Target, a DUF397 domain-containing protein from Streptosporangiaceae: MTGKTPFNPSAWHRPCNGGSCVELAFDGSRVGVRDSKDDGTGSVLTFTADEWAAFVRAVRRGRFDIAWFRRARRRARLFSRRRP

Starting design, a 65-residue minibinder with three helices: MLEEIKSFILSILSSSPDMSIEQKIEIGAKLIVTLQKEFLNRSEEEVERMFERIKEILREVIKSL

Computed backbone of the complex, before any changes:
Amino acid sequence: MTGKTPFNPSAWHRPCNGGSCVELAFDGSRVGVRDSKDDGTGSVLTFTADEWAAFVRAVRRGRFDIAWFRRARRRARLFSRRRP
Amino acid sequence: MLEEIKSFILSILSSSPDMSIEQKIEIGAKLIVTLQKEFLNRSEEEVERMFERIKEILREVIKSL
């Protein structure tokens, strides 16, 4: 066992249907994310288990939903506008 | 709140160095909306509108870094 390997082609799961969906794979230590349209020939984003856990935790707490993005976008615009 | 967006962006920018920034934004936004459907029970129509807004916000945050 030399550690991390490419994701097994059969490990990819599609948690939803539709055009704005990704496939996910987990190899025990990393999560792979790819476009559901890419039959495994496209690029793959990878997250460490720690990065993934932190991201999922944020989503479950209501971060990254549409109301949260509206508030975050307003703050980002105010910050940018205050930079002459 | 903004810290979580920055943290997410730094994670995707540092992963998969072969992928362009635009590809990372596209897939990152799809990931966010996928989890919104799974965890927050959002409708397909609402999620599709969120997708474009999420991409805009990711681009804005990247520009402000």
């Amino acid at each position: 066992m030399t550690g991390k390997t490419p994701f097994n082609p059969s490990a990819w799961h599609r948690p939803c249907n539709g055009g704005s969906c990704v496939e996910l794979a987990f190899d025990g230590s990393r999560v792979g994310v790819r476009d559901s349209k890419d039959d495994g020939t496209g690029s793959v984003l990878t997250f460490t288990a720690d990065e993934w856990a932190a991201f999922v935790r944020a989503v479950r707490r209501g971060r990254f939903d549409i109301a949260w993005f509206r508030r975050a976008r307003r703050r980002a615009r105010l910050f940018s506008r205050r930079r002459p | 709140m903004l810290e979580e967006i920055k943290s997410f962006i730094l994670s995707i920018l540092s992963s998969s160095p072969d992928m362009s920034i635009e590809q990372k934004i596209e897939i990152g936004a799809k990931l966010i909306v996928t989890l919104q459907k799974e965890f927050l029970n959002r409708s397909e129509e609402e999620v599709e509108r969120m997708f474009e807004r999420i991409k805009e916000i990711l681009r804005e945050v990247i520009k402000s870094l």

The site centered on a hydrophobic surface formed by target strand residues V22, V33, L45 and F47, helical residues W52, F55, W68 and F69, and loop residue F64. Around it lay the target's P15 to C21 loop, acidic D35, E51 and D65, and several arginines, including R63 and R73. All structures and binding effects described here were computed, and none was measured. Each variant introduced binder mutations into the current lead, the best design up to that point.

The first variant combined M1S, L31A and I57E. The N-terminal M1 had touched target W68, R71 and A72; L31 in helix 2 had met target V22, V33, F47, W52 and F55; and I57 in helix 3 had lain against target F69 and R73. The variant ranked better and became the current lead. E57 kept target F69 and formed a salt bridge with R73, while A31 touched only target F55 and S1 just grazed target W68. The new charge pair or reduced crowding at position 31 may have helped.

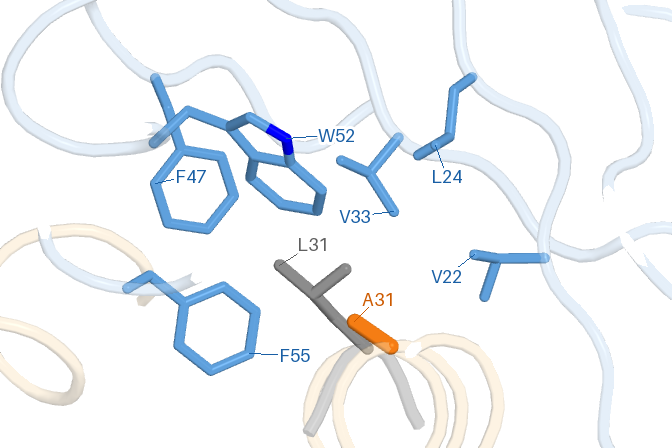
L31A beside target V22, V33, F47, W52 and F55, with the old side chain gray, the new one orange and target residues blue. The close-ups each come from a single predicted structure, whose polar contacts are dashed; only those that persist from model to model count as bonds in the text.

Next came F8Y, S15R and P17S. F8 in helix 1 had sat among target F47, F55 and F64; in the following loop, S15 had hydrogen-bonded to the target T46 backbone and P17 had no lasting contact. This was a poorer predicted binder. Y8 kept the same neighbors, but R15 exchanged the backbone bond for a salt bridge with target E51, possibly a poor trade.

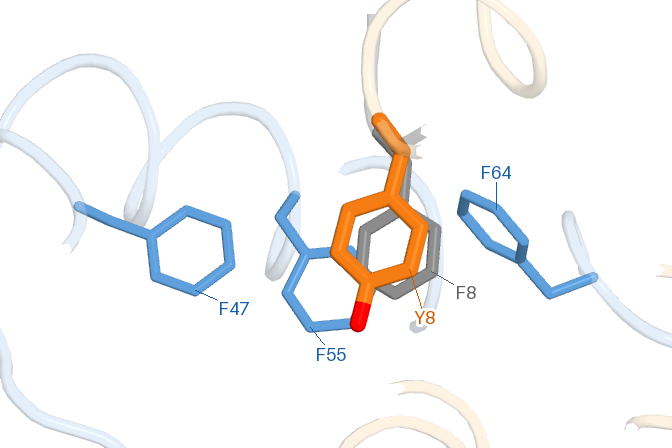
F8Y among target F47, F55 and F64.

S1L, Q36D and K63M altered lightly engaged positions: S1 had brushed target W68, Q36 in helix 2 had skimmed target V59 and R63 to D65, and K63 in helix 3 had been free. The combination was computed to be unfavorable. L1 grazed target R75 and D36 only target V59. Nearby, binder K37 lost target C16 and S20, suggesting that helix 2 sat less well.

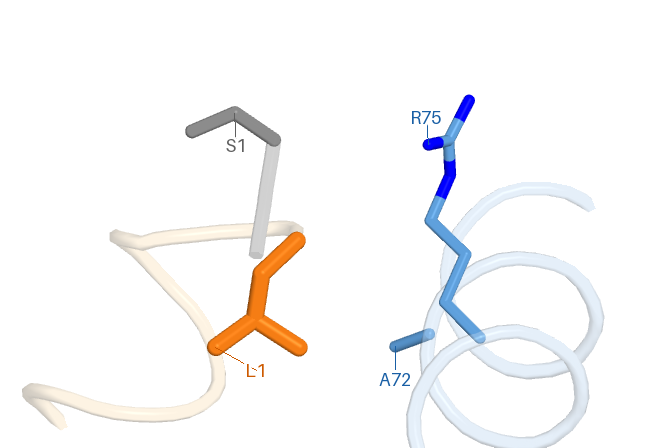
S1L near target A72 and R75, with the old binder superimposed on the new pose.

E4D was paired with I54Y. E4 in helix 1 had touched target W68 and formed a salt bridge with R63, while I54 in helix 3 had scarcely reached target F64, I66 and F69. The pair was expected to enhance affinity and was carried forward. D4 kept the bridge and met target A58. Y54 rested against all its formerly marginal neighbors and hydrogen-bonded to the target backbone at F64 and I66, plausibly because tyrosine offered both a larger surface and a hydroxyl.

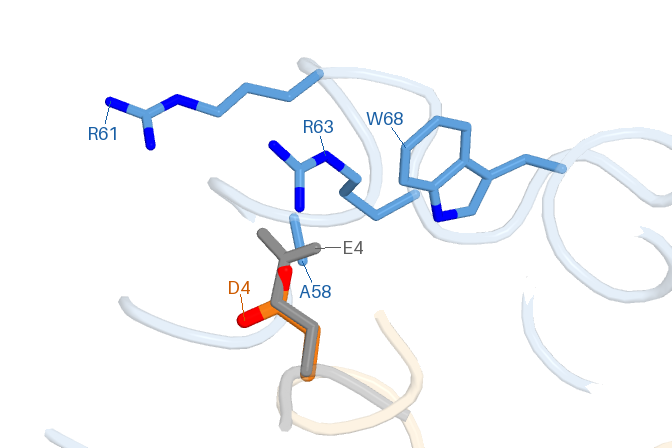
E4D with target A58, R63 and W68.

S16M and V33M replaced a loop serine hydrogen-bonded to the target V44 backbone and a helix 2 valine touching target S20. The variant ranked worse. Each methionine kept its predecessor's neighbor, but the hydrogen bond disappeared, and nonpolar contact probably did not make up for it.

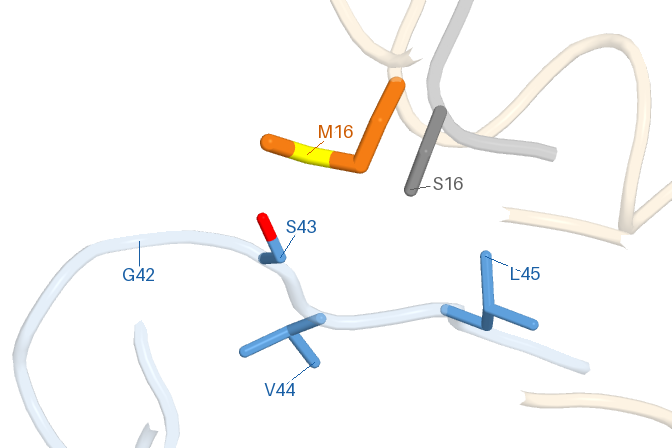
S16M beside target S43, V44 and L45.

In the variant with K6F, F39Y and S64L, only F39 in helix 2 had held steady contacts, with target V56 and R60. It was a better predicted binder and became the current lead. Y39 kept those partners, F6 in helix 1 reached target A72, R75 and A76, and L64 in helix 3 reached target R73, A76 and R77. The gain likely came from covering alanines and the nonpolar stems of arginines along this target helix.

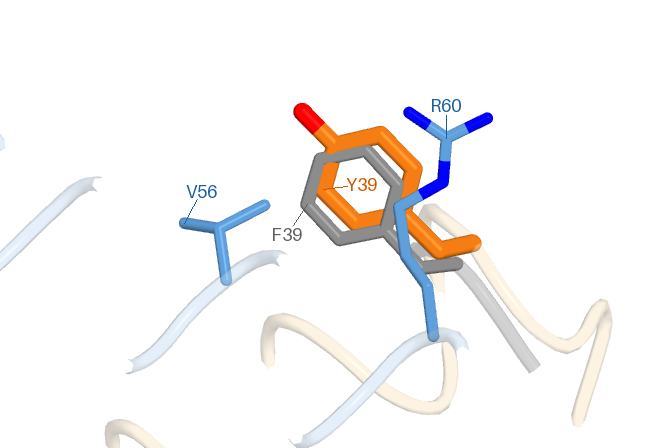
F39Y beside target V56 and R60.

L2F, M19R and L65K all fell outside the binder's helices. L2 had touched target W68, R71, A72 and R75, M19 had covered target S43, V44 and L45, and L65 had brushed target A76 and R83. Together they were expected to reduce affinity. F2 kept its partners and K65 had none. R19 hydrogen-bonded to the target T41 backbone but left V44 and L45, which may need a hydrophobic cover.

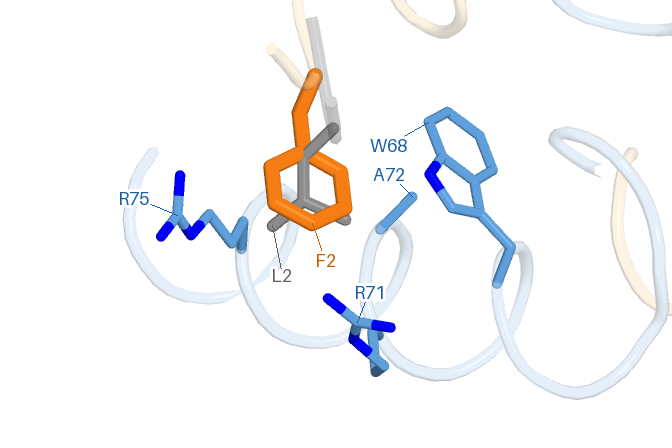
L2F with target W68, R71, A72 and R75.

F8Y returned alongside Y54I and E57Y. F8 had occupied its aromatic cluster, Y54 had hydrogen-bonded to the target F64 backbone, and E57 had paired with target R73. The variant ranked about the same, and the current lead stayed. Y8 kept its neighbors, I54 touched only target F69, and Y57 spread across target I66, F69, R70 and R73. That broader contact, with a new salt bridge from binder E60 to target R73, may have offset the lost bonds.

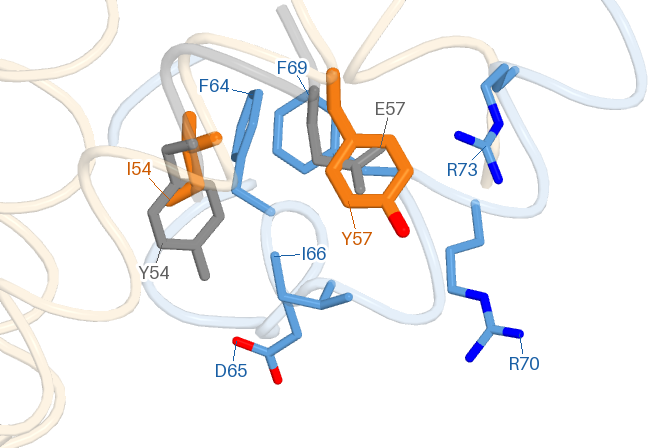
E57Y and Y54I with target F64, I66, F69, R70 and R73.

I5M, I27N and I32V changed hydrophobic interface positions. I5 in helix 1 had touched target F64, W68, F69 and A72; in helix 2, I27 had met target V33 and L45, and I32 target F55, F64 and F69. The result was a far poorer predicted binder. M5 lost target F64 and F69, N27 lost target V33, and V32 lost target F69. Thinner packing and a polar amide on a nonpolar surface were both plausible causes.

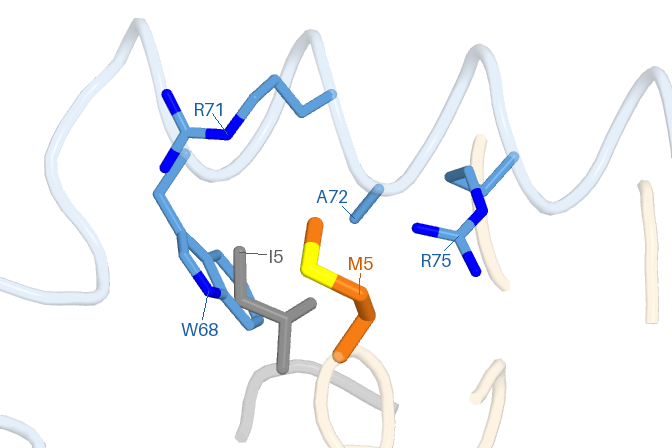
I5M near target W68, R71, A72 and R75, with the old binder superimposed on the new pose.

I32L and R53K were chemically conservative. I32 had contacted target F55, F64 and F69, and R53 in helix 3 had rested on target I66, near the like charge of R70. The pair was computed to be unfavorable. L32 lost target F69, as valine had, and K53 only grazed target I66. Side-chain shape appeared to matter, though either mutation could have been responsible.

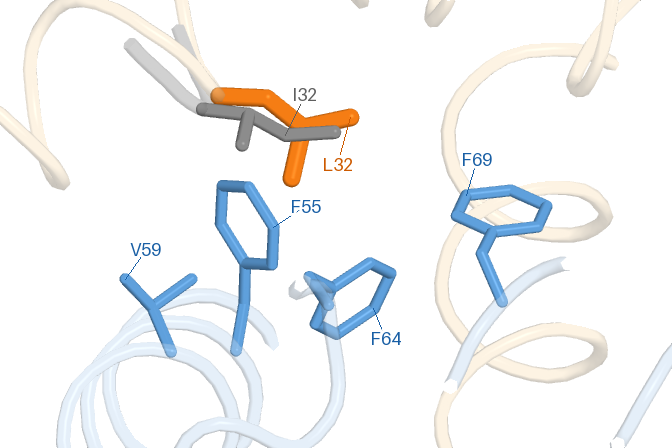
I32L among target F55, V59, F64 and F69.

Another variant carried I32E, Y39V and R42P. I32 had faced the same phenylalanines, Y39 had touched target V56 and R60, and loop residue R42 had formed a salt bridge with target D65. It ranked far worse. The binder could not be placed reliably, so no new contacts could be read. Burying a carboxylate among aromatic rings was a likely penalty.

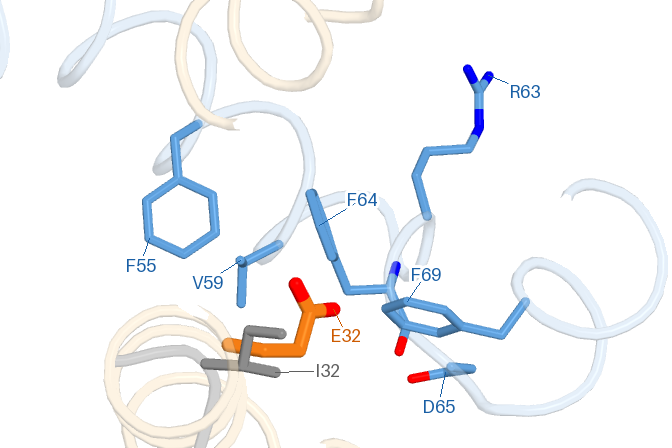
I32E near target F55, F64 and F69, with the variant superimposed on the earlier design's pose.

L2P, E38I and V61I followed. L2 had lain against target W68, R71, A72 and R75, E38 in helix 2 against target P15, and V61 in helix 3 against target R73. Computed to be favorable, this variant became the current lead. P2 and I38 kept the same partners, and I61 added target A72. A closer nonpolar fit was possible, but these small contact changes explained little.

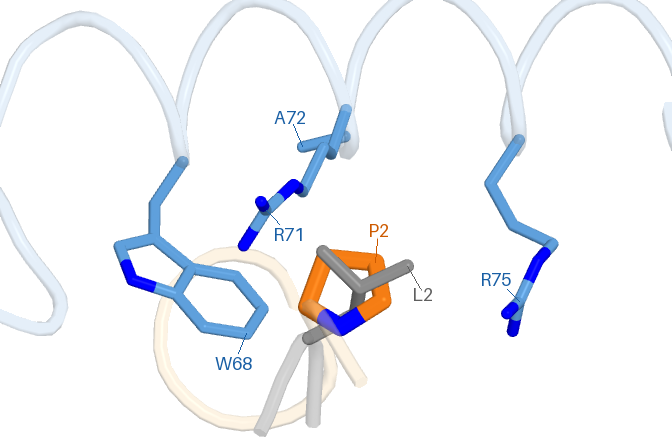
L2P with target W68, R71, A72 and R75.

Before D4V, I5L and R53Q, D4 had paired with target R63, I5 had touched target F64, W68, F69 and A72, and R53 had met target I66. The mutations were expected to reduce affinity. V4 touched target A54, A58 and F64 but made no salt bridge, L5 lost target A72, and Q53 kept target I66. Those losses apparently outweighed any relief of repulsion near target R70.

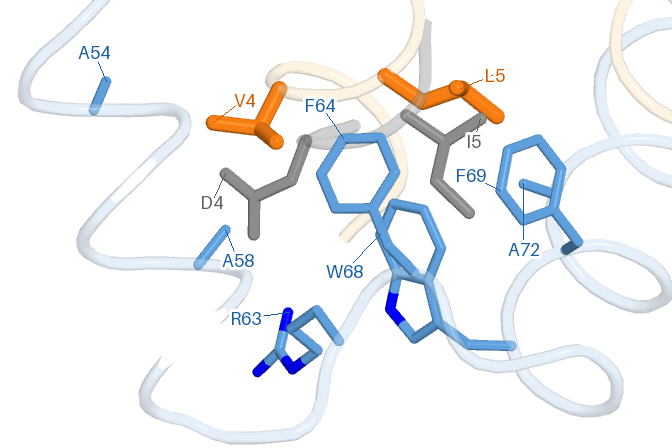
I5L and D4V with target A58, R63, F64, W68, F69 and A72.

E44K, F51L and L58Y lay in helix 3, where E44 had skimmed target N17 to G19, F51 had grazed target S20, and L58 had touched target F69. This variant was a poorer predicted binder. The new side chains made much the same contacts, leaving the cause unclear, although binder K24 and V33 lost target L45 and S20, respectively.

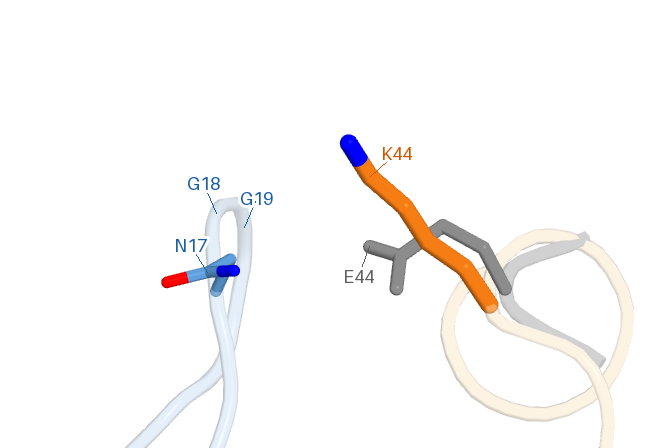
E44K near target N17, G18 and G19.

I27L, R42V and E48D were tried together. I27 had covered target V33 and L45, R42 had paired with target D65, and E48 in helix 3 had hydrogen-bonded to the side chain and backbone of target S20. Predicted binding was essentially unchanged, and the mutations were not kept. L27 touched target R34, D35 and L45, D48 retained only the side-chain bond, and V42 had no partner. The bridge to target D65 therefore seemed dispensable in this combination.

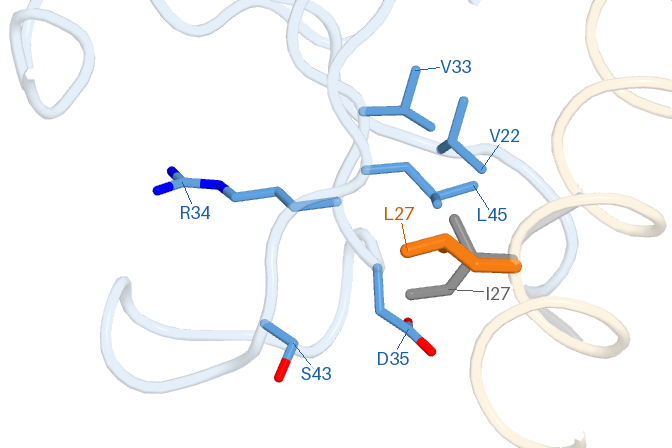
I27L with target V33, R34, D35 and L45.

P2E, A31Y and R53W replaced a proline touching target W68, R71, A72 and R75, an alanine against target F55, and an arginine on target I66. The set was computed to be strongly unfavorable. E2 retained only target R75, and W53 stayed on target I66. Y31 reached target V33, F47, W52 and F55, while binder F8 and I27 lost target F47 and V33, respectively. The large ring may have displaced its neighbors, consistent with the earlier gain in the variant containing L31A.

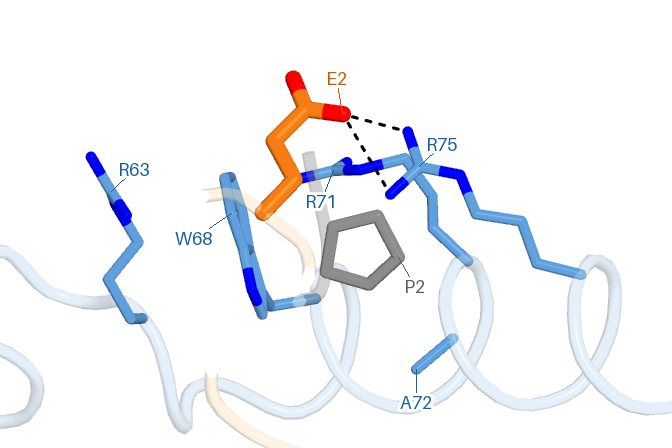
P2E near target W68, R71, A72 and R75.

In the variant with I5S, S11N and Y39W, I5 had touched target F64, W68, F69 and A72, S11 in helix 1 had met target F47 and hydrogen-bonded to E51, and Y39 had covered target V56 and R60. It ranked worse. N11 and W39 preserved those interactions, whereas S5 kept only target W68 and gained a hydrogen bond to R75. Lost hydrophobic bulk at position 5 was the likeliest cost.

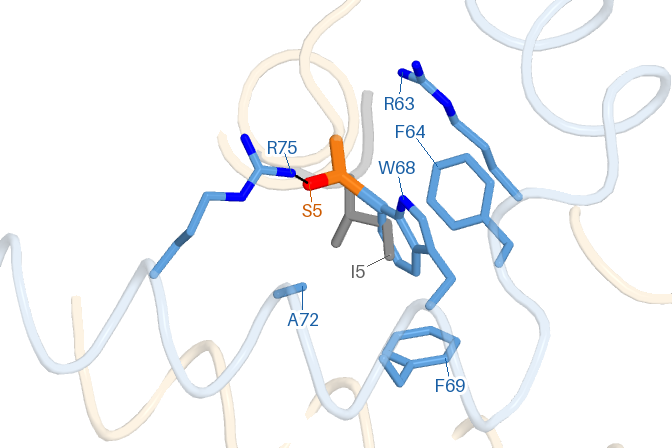
I5S with target F64, W68, F69, A72 and R75.

S11D, Y39H and I61E changed the serine bonded to target E51, the tyrosine on target V56 and R60, and the isoleucine on target A72 and R73. They were expected to reduce affinity. D11 put a negative charge beside target E51, H39 lost target V56, and E61 left target A72 while meeting F69 and forming a salt bridge with R73. Repulsion and lost nonpolar contact probably outweighed that bridge.

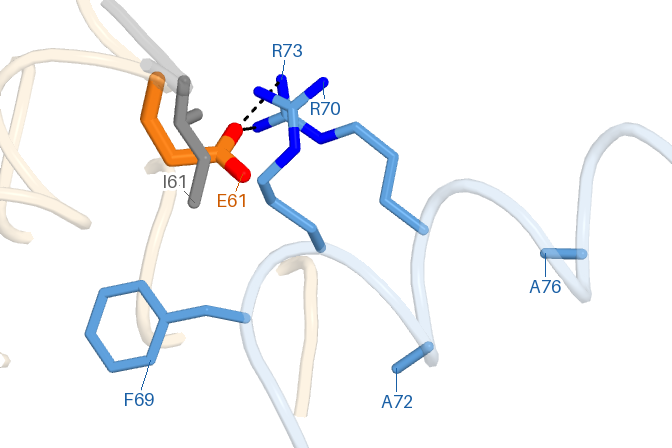
I61E with target F69, A72 and R73.

The best design carried M1S, L2P, E4D, K6F, L31A, E38I, F39Y, I54Y, I57E, V61I and S64L. It ranked far better than the start, and its interface was predicted with confidence.

Its sequence: SPEDIFSFILSILSSSPDMSIEQKIEIGAKAIVTLQKIYLNRSEEEVERMFERYKEELREIIKLL

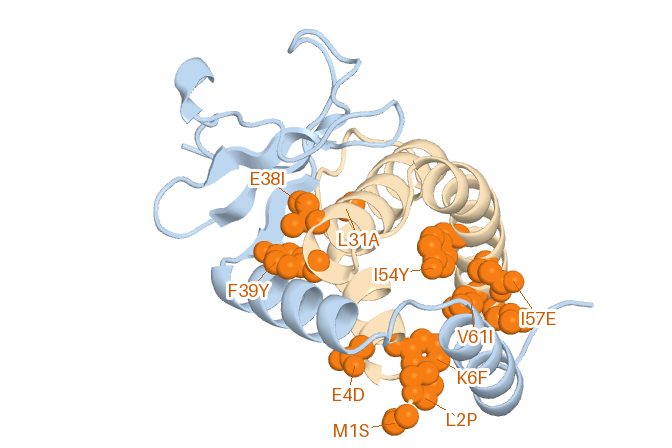
The final complex, with the target pale blue, the binder pale orange and side chains that differ from the start as orange spheres.

Because mutations always came in groups, preferences at single positions remained inferences. The predictions favored a closely fitted hydrophobic center, with binder I5, F8, I12, I32 and L35 against the target's aromatic residues, and a small alanine at binder position 31. They also favored nonpolar side chains at binder positions 19 and 27 over target L45, and at 2, 6, 61 and 64 along the target helix from W68 to R77. Tyrosine suited binder positions 39 and 54, although a variant with the ring at 57 instead of 54 ranked similarly.

Around that center, the favored designs kept binder S15 and S16 hydrogen-bonded to the target backbone, a neutral hydrogen-bonding residue at binder position 11 beside target E51, and acidic residues facing target R63 and R73. The predictions argued against reshaping binder I5 or I32, putting polar groups at binder positions 5, 27 or 32, adding bulk at 31, placing an acid next to target E51, or giving up backbone hydrogen bonds and nonpolar contacts for new salt bridges.